Side-chain replacements in a minibinder against a NIPSNAP domain-containing protein

The target was a NIPSNAP domain-containing protein from Sordariomycetes.

Target sequence: MKISFAFLFALPATLARQQPPTELRSYTLATVNATNQYVQIWKKHIESLKQFNITTRAVWTPEGNDKQVMALVQYAIGDDPADVGAAYMASEAFTNDMVGFNFSNFESVVSTVLDPTSFSPVL

Starting binder sequence: SNDLLFQLVLGFLQQAYKKEKDPEKKKKIQELIDEVEQMIKDKKFEKDFKRLYKIHEELQEILSQ

Modelled complex:
């Protein structure tokens, strides 16, 4: 009985510490100028994403590629990244961020949802 | 891999539909929404970029009238 009781106590504490899902977004743009514009748009995205409980952890431009923007975002525990991401992109907040940006500037947009390993540092 | 480009176009279409007051323009925008939603459902977003760009051009034509 004591061994079983100890396992029950450990289980709830372990479950309360899971990390929220993250997503790496990779944007390939048609030109360097479009890439620079999209970097500036990400300043707006950082704020508008918060309205959907999405935290921006990083926005990068890779060395050796001046036509790419990468962003790491983190969703709230219990949220489905696909559903919340779609709701955000359908929102007025997102559309306002994109004013003046030509959609044909995107050559590709790729998303990878990521689960942390057990040894990954907490974000 | 999940390509967000189709979701981006869908978002633009949905906002345009919401703001548009002309019933005939709203109907045309809804038809484009339905097409993009079907493309996402069919998971053909890796292969249909030419049509997706054409859909975005059609939206811009509707809005310019």
């Amino acid at each position: 009985m004591k061994i079983s009781f100890a396992f029950l106590f450990a289980l709830p504490a372990t479950l309360a510490r899971q990390q929220p899902p993250t997503e790496l977004r990779s944007y390939t743009l048609a030109t360097v100028n479009a890439t620079n514009q999209y970097v500036q748009i990400w300043k707006k995205h950082i704020e508008s994403l918060k309205q959907f409980n999405i935290t921006t952890r990083a926005v990068w431009t890779p060395e050796g590629n001046d036509k790419q923007v990468m962003a790491l975002v983190q969703y709230a525990i219990g949220d489905d990244p696909a559903d919340v991401g779609a709701a955000y992109m359908a929102s007025e907040a997102f559309t306002n961020d994109m004013v003046g940006f030509n959609f044909s500037n995107f050559e590709s947009v790729v998303s990878t949802v990521l689960d942390p390993t057990s040894f990954s540092p907490v974000l | 891999s999940n390509d967000l480009l189709f979701q981006l176009v869908l978002g633009f279409l949905q906002q345009a539909y919401k703001k548009e007051k002309d019933p005939e323009k709203k109907k045309k925008i809804q038809e484009l929404i339905d097409e993009v939603e079907q493309m996402i459902k069919d998971k053909k977003f890796e292969k249909d970029f030419k049509r997706l760009y054409k859909i975005h051009e059609e939206l811009q034509e509707i809005l310019s009238q």

All structures and binding outcomes here were predicted by computation, and none was measured.

The first design carried Gln7Lys, in helix 1 of the binder, and its predicted affinity was about maintained. Gln7 had rested against the target's Met89, but the lysine could not be placed reliably, so contacts offered no explanation. The starting sequence remained the incumbent, the best design so far and the parent of the next.

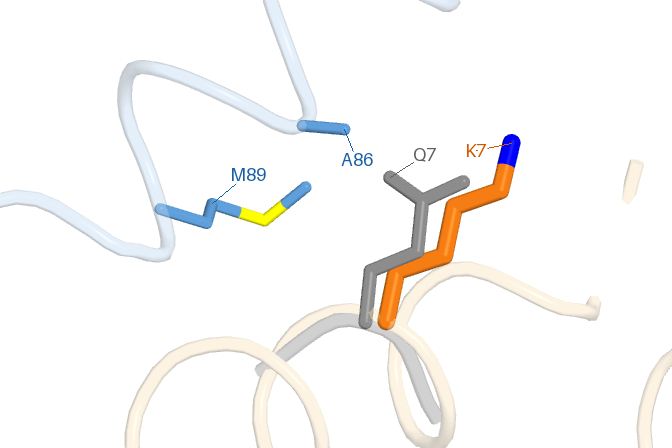
Gln7Lys near target Ala86 and Met89, with the old side chain gray, the new one orange and the target's residues blue. Here and below, any dashes link polar atoms that lie close in one sampled model; only those that persist from model to model count as bonds in the text.

With Phe49Lys, in helix 3, the binder's predicted hold on the target tightened greatly. Phe49 had made no consistent contact, whereas the lysine formed a hydrogen bond to the backbone of target Glu107, in a strand. A long side chain ending in a hydrogen-bond donor suits an available backbone carbonyl, which probably contributed to the gain. Binder Tyr53 also came to lie against target Ser104. This design became the incumbent.

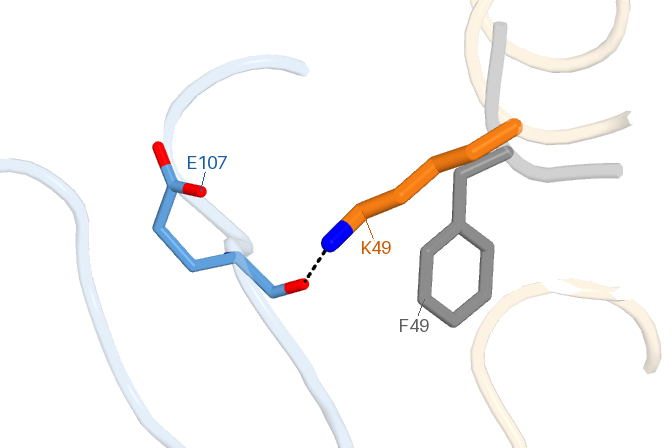
Phe49Lys with target Glu107.

For Phe12Leu, in helix 1, predicted binding moved in no clear direction. Both side chains touched target Phe94 and Thr95, and leucine exchanged Met98 for Phe103, suggesting that this hydrophobic patch did not require an aromatic partner. Backbone hydrogen bonds from binder Asn2 and Leu4 to the target strand at Ser111 and Val109 disappeared, while Leu4 and Leu5 gained packing. The replacement was not kept.

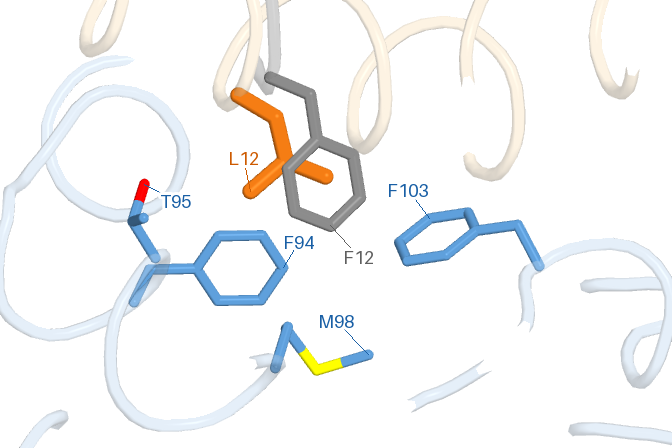
Phe12Leu among target Phe94, Thr95, Met98 and Phe103.

Predicted affinity for Lys49Arg/His56Trp, both in helix 3, went down. Arginine preserved the bond to the backbone of target Glu107, and tryptophan lay against target Phe103 as histidine had. The contacts did not explain the decline, and neither replacement could be blamed separately. The incumbent stood.

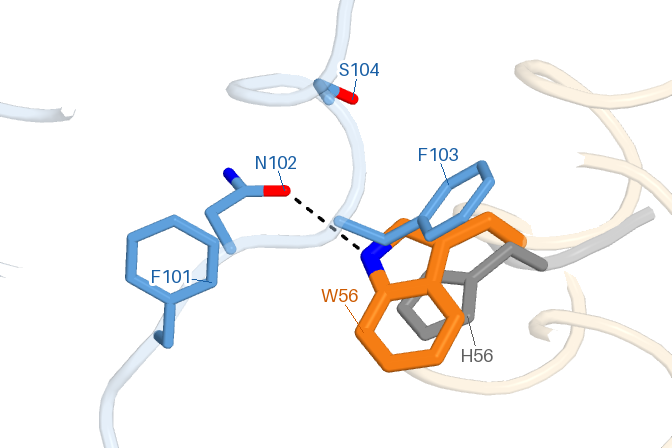
His56Trp beside target Phe101, Asn102, Phe103 and Ser104.

The Leu5Tyr variant's predicted affinity decreased sharply, and it was set aside. In helix 1, Leu5 had fitted against target Phe103 and Phe106. Tyrosine kept Phe103 and reached Val109 but lost Phe106. Its larger, rigid ring and polar hydroxyl probably fitted this hydrophobic site less well than a compact aliphatic chain.

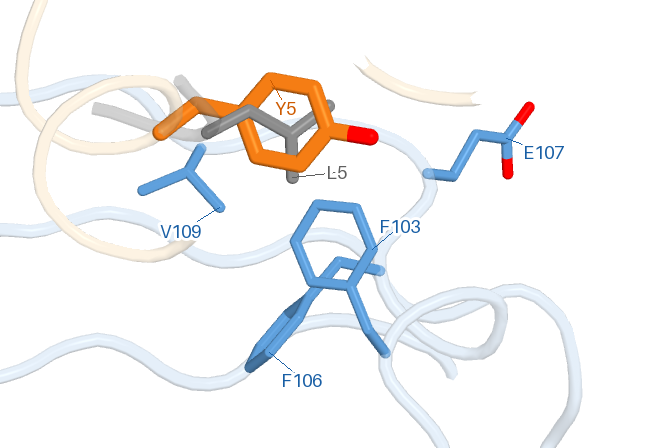
Leu5Tyr with target Phe103, Phe106, Glu107 and Val109.

With Leu8Met, in helix 1, the modelled hold was essentially unchanged, and so the incumbent stayed. Methionine retained leucine's contacts with target Met89, Phe94, Phe103 and Phe106, though not Val109. As with Phe12Leu, the binder's N-terminal end traded backbone hydrogen bonds for packing. Either nonpolar side chain appeared to serve at the centre of the patch.

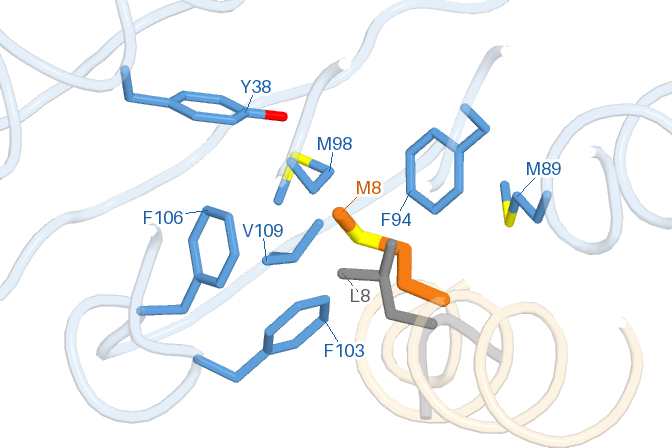
Leu8Met among target Met89, Phe94, Phe103, Phe106 and Val109.

For Gln15Met, further along helix 1, the direction of predicted binding was downward. Methionine still touched target Ser91, Glu92 and Thr95 but could not reproduce glutamine's hydrogen bond to the Glu92 backbone. The binder's N-terminal backbone bonds also vanished. A polar side chain may suit this spot, although Phe12Leu and Leu8Met had lost the same bonds without penalty, perhaps because they gained packing elsewhere. Gln15 was retained.

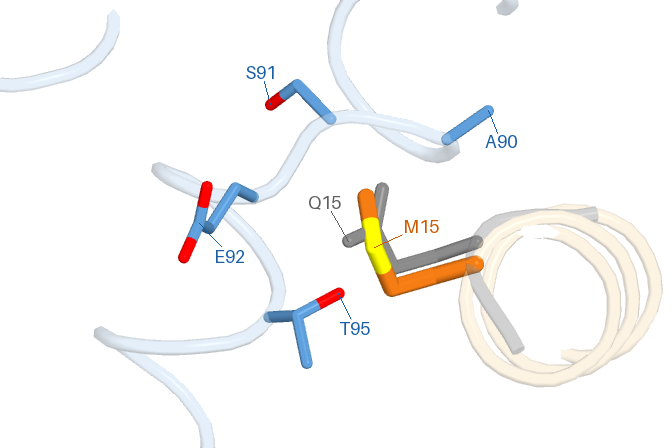
Gln15Met beside target Ala90, Ser91, Glu92 and Thr95.

Predicted affinity for Leu4Glu/His56Phe went down, and the pair was dropped. Like Leu4 in helix 1, glutamate touched target Val109 and Ser111. It added a salt bridge to target Arg25 but sat near the like charge of Glu23, and the backbone bonds to the target strand were lost. Position 56 stayed against target Phe103. Repulsion may have offset the salt bridge, but the two replacements were not tested separately.

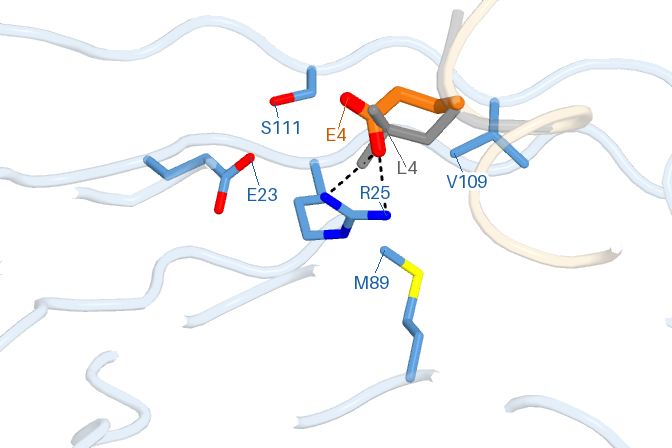
Leu4Glu with target Glu23, Arg25, Val109 and Ser111.

The Asp3Thr/Leu5Ala variant's computed affinity decreased greatly. Binder Asp3 had touched target Ser108 and hydrogen-bonded to the Val109 backbone, while threonine found no lasting partner. Alanine at position 5 touched target Val109 instead of Phe103 and Phe106, and the binder shifted on the target. Removing a polar and a hydrophobic anchor together plausibly unseated this end of helix 1. Neither replacement was carried forward.

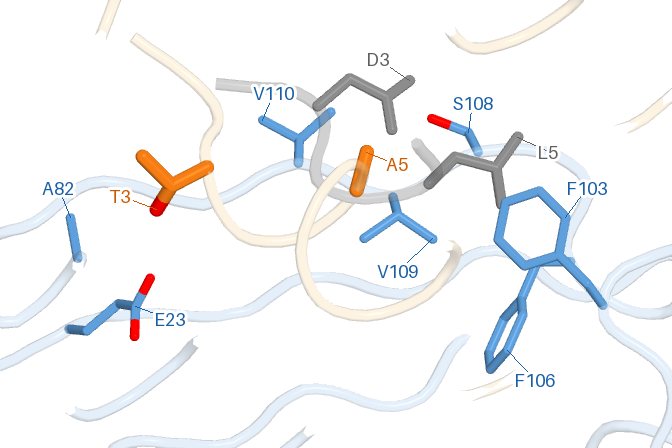
Asp3Thr/Leu5Ala with target Phe103, Phe106, Ser108 and Val109.

With Gln7Lys/Phe12Leu, the predicted hold tightened. Lys7 settled against target Met89, which glutamine had only grazed in the incumbent, and Leu12 again exchanged target Met98 for Phe103. Binder Ser1 took over from Asn2 the backbone bond to target Ser111, and Leu4 lost its backbone bond but gained packing against target Arg25 and Met89. Neither replacement had helped alone, although Gln7Lys had been tried only before Phe49Lys, so the benefit seemed to depend on the combination. This design became the incumbent.

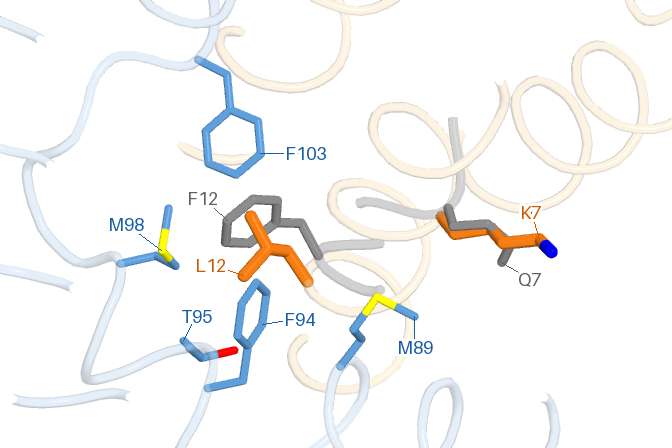
Gln7Lys/Phe12Leu with target Met89, Phe94, Thr95, Met98 and Phe103.

For Leu12Val, predicted binding moved downward. Leucine had spanned target Phe94, Thr95 and Phe103, whereas valine touched only Phe94, and binder Leu8 also lost Phe103. Valine was probably too short for a space that phenylalanine and leucine could both fill. Leu12 stayed.

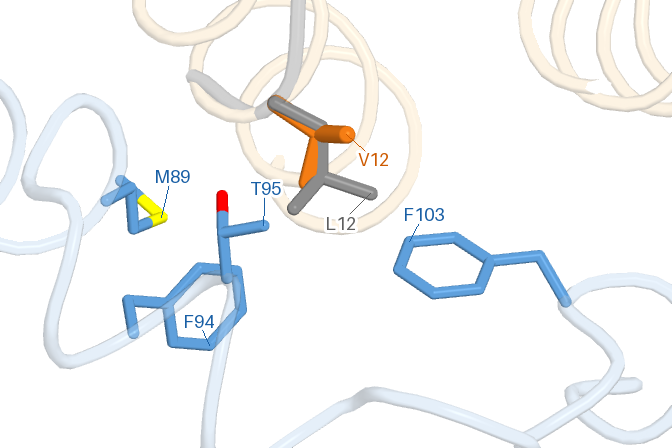
Leu12Val among target Met89, Phe94, Thr95 and Phe103.

Predicted affinity for Leu5Glu/His56Phe went down steeply, leaving the incumbent in place. Binder Leu5 had contacted target Phe103, Phe106 and Val109, and His56 had contacted Phe103, but the variant gave no trustworthy bound arrangement to compare. The cost of burying a charge among hydrophobic residues was a plausible cause, though not one this pair could establish.

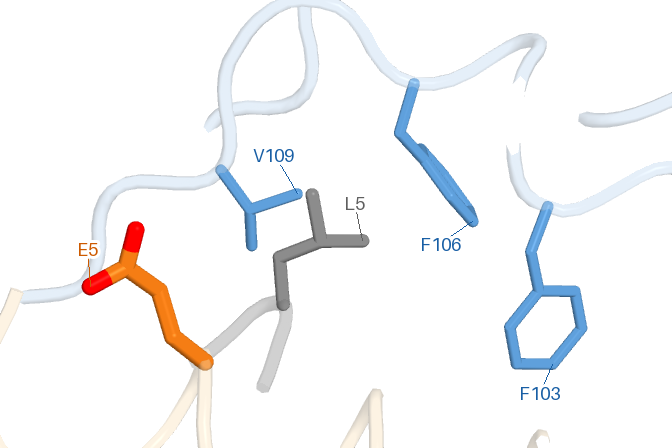
Leu5Glu with target Phe103, Phe106 and Val109.

The Leu5Gln/Tyr53Asn variant's expected affinity decreased. Glutamine kept target Val109 and hydrogen-bonded to the Phe106 backbone, but gave up leucine's packing against Phe103 and Phe106. In helix 3, asparagine kept target Ser104 but lost tyrosine's contact with Phe103 and its bond to the Phe106 backbone. The new polar contact apparently did not repay these joint losses, and the pair was discarded.

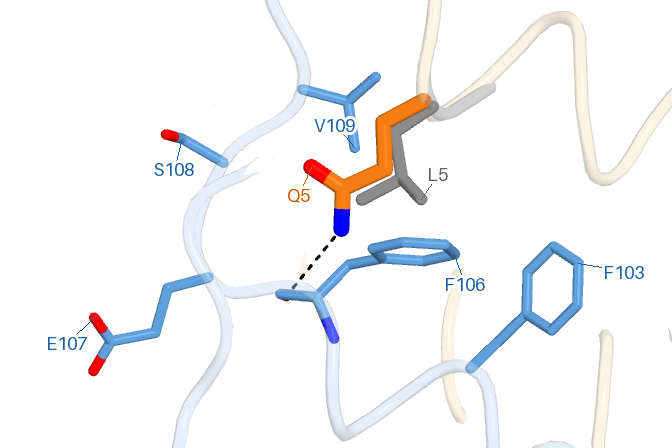
Leu5Gln with target Phe103, Phe106 and Val109.

With Tyr53Asn alone, the modelled hold loosened. Asparagine again touched only target Ser104, while binder Lys49 moved its backbone partner from target Glu107 to Phe106. This replacement was thus sufficient for a predicted loss, probably because tyrosine supplied both a ring to cover target Phe103 and the reach to bond with the Phe106 backbone. Tyr53 was retained.

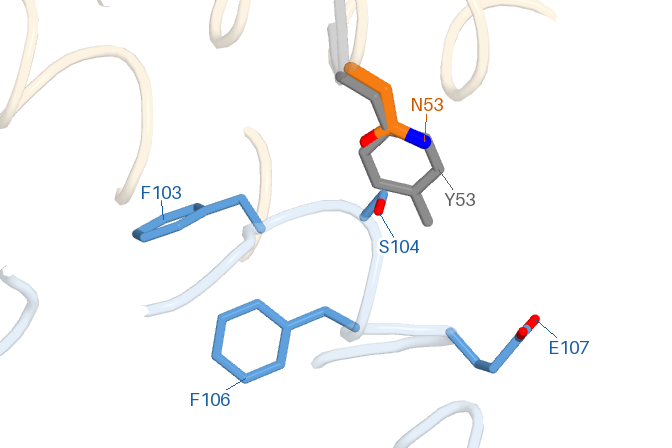
Tyr53Asn beside target Phe103, Ser104, Phe106 and Glu107.

For Leu8Met, made this time alongside Lys7 and Leu12, the direction of predicted binding was upward. Leu8 had lost target Phe106 when those residues were introduced, keeping Met89, Phe94 and Phe103. The longer, more flexible methionine held these and regained Phe106. This probably explained why the same replacement had been neutral earlier, when leucine still reached Phe106 itself. The design became the incumbent.

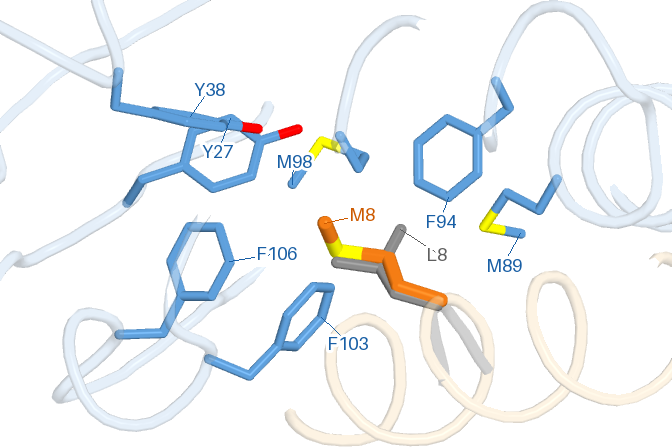
Leu8Met among target Tyr38, Met89, Phe94, Phe103 and Phe106.

Predicted affinity for Leu4Tyr/Gln15Ser stayed about the same. Tyrosine kept leucine's contacts with target Arg25, Met89, Val109 and Ser111 and added a hydrogen bond to Arg25. Serine preserved glutamine's contact with target Ala90 and its hydrogen bond, by now to Thr95, but no longer reached Ser91 or Glu92. Binder Lys19 and Lys49 formed salt bridges with target Glu92 and Glu107, respectively. Gains and losses may have cancelled, and the incumbent stood.

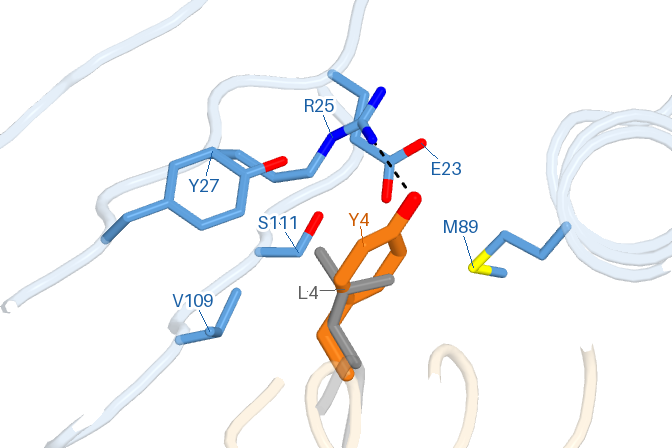
Leu4Tyr with target Arg25, Met89, Val109 and Ser111.

The Leu4Arg variant's predicted affinity was roughly maintained. Arginine kept leucine's packing except at target Ser111, and formed a salt bridge with target Glu23 while approaching the like charge of Arg25. This mirrored glutamate at the same position: either charge met both attraction and repulsion. The salt bridges from binder Lys19 and Lys49 reappeared, again without a net gain, and the replacement was not adopted.

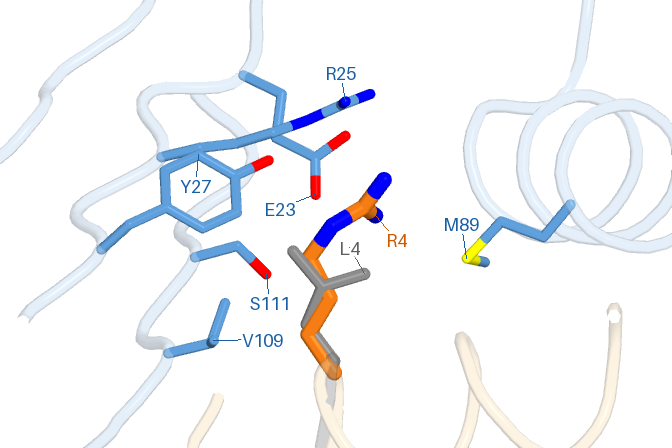
Leu4Arg with target Glu23, Arg25, Met89 and Val109.

The best design overall was Gln7Lys/Leu8Met/Phe12Leu/Phe49Lys. It was predicted to bind far better than the starting sequence, and its interface was modelled with confidence.

Final binder sequence: SNDLLFKMVLGLLQQAYKKEKDPEKKKKIQELIDEVEQMIKDKKFEKDKKRLYKIHEELQEILSQ

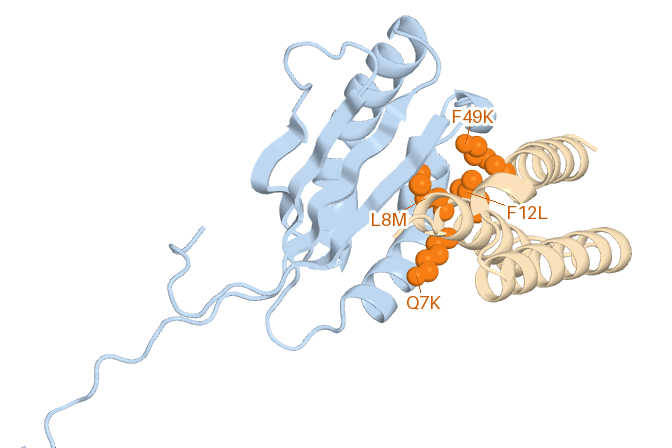
The final complex, with the target pale blue, the binder pale orange and the side chains that differ from the start as orange spheres.

The predictions favored a binder that covered the target's hydrophobic patch of Met89, Phe94, Phe103, Phe106 and Val109 with medium-sized nonpolar side chains from helix 1. That meant leucine at binder position 5, where every design with a replacement fared worse, and methionine at 8 once leucine at 12 and lysine at 7 were present. Binder Val9, Tyr53 and His56 completed the packing around target Phe103. Around the patch, the favored residues offered hydrogen bonds: lysine at 49, which gave the largest predicted gain, and tyrosine at 53 both reached the target backbone, while position 15 did better with glutamine than with methionine.

Binder position 4 was more permissive, but a charge there, facing target Glu23 and Arg25, brought no evident advantage. Phenylalanine and tryptophan at 56 appeared only in pairs that fared worse, so their own effect remained unknown. The predictions argued against shortening position 12 to valine or 53 to asparagine, and against tyrosine at 5. On the less direct evidence of paired replacements, they also argued against a very small, polar or charged side chain at 5.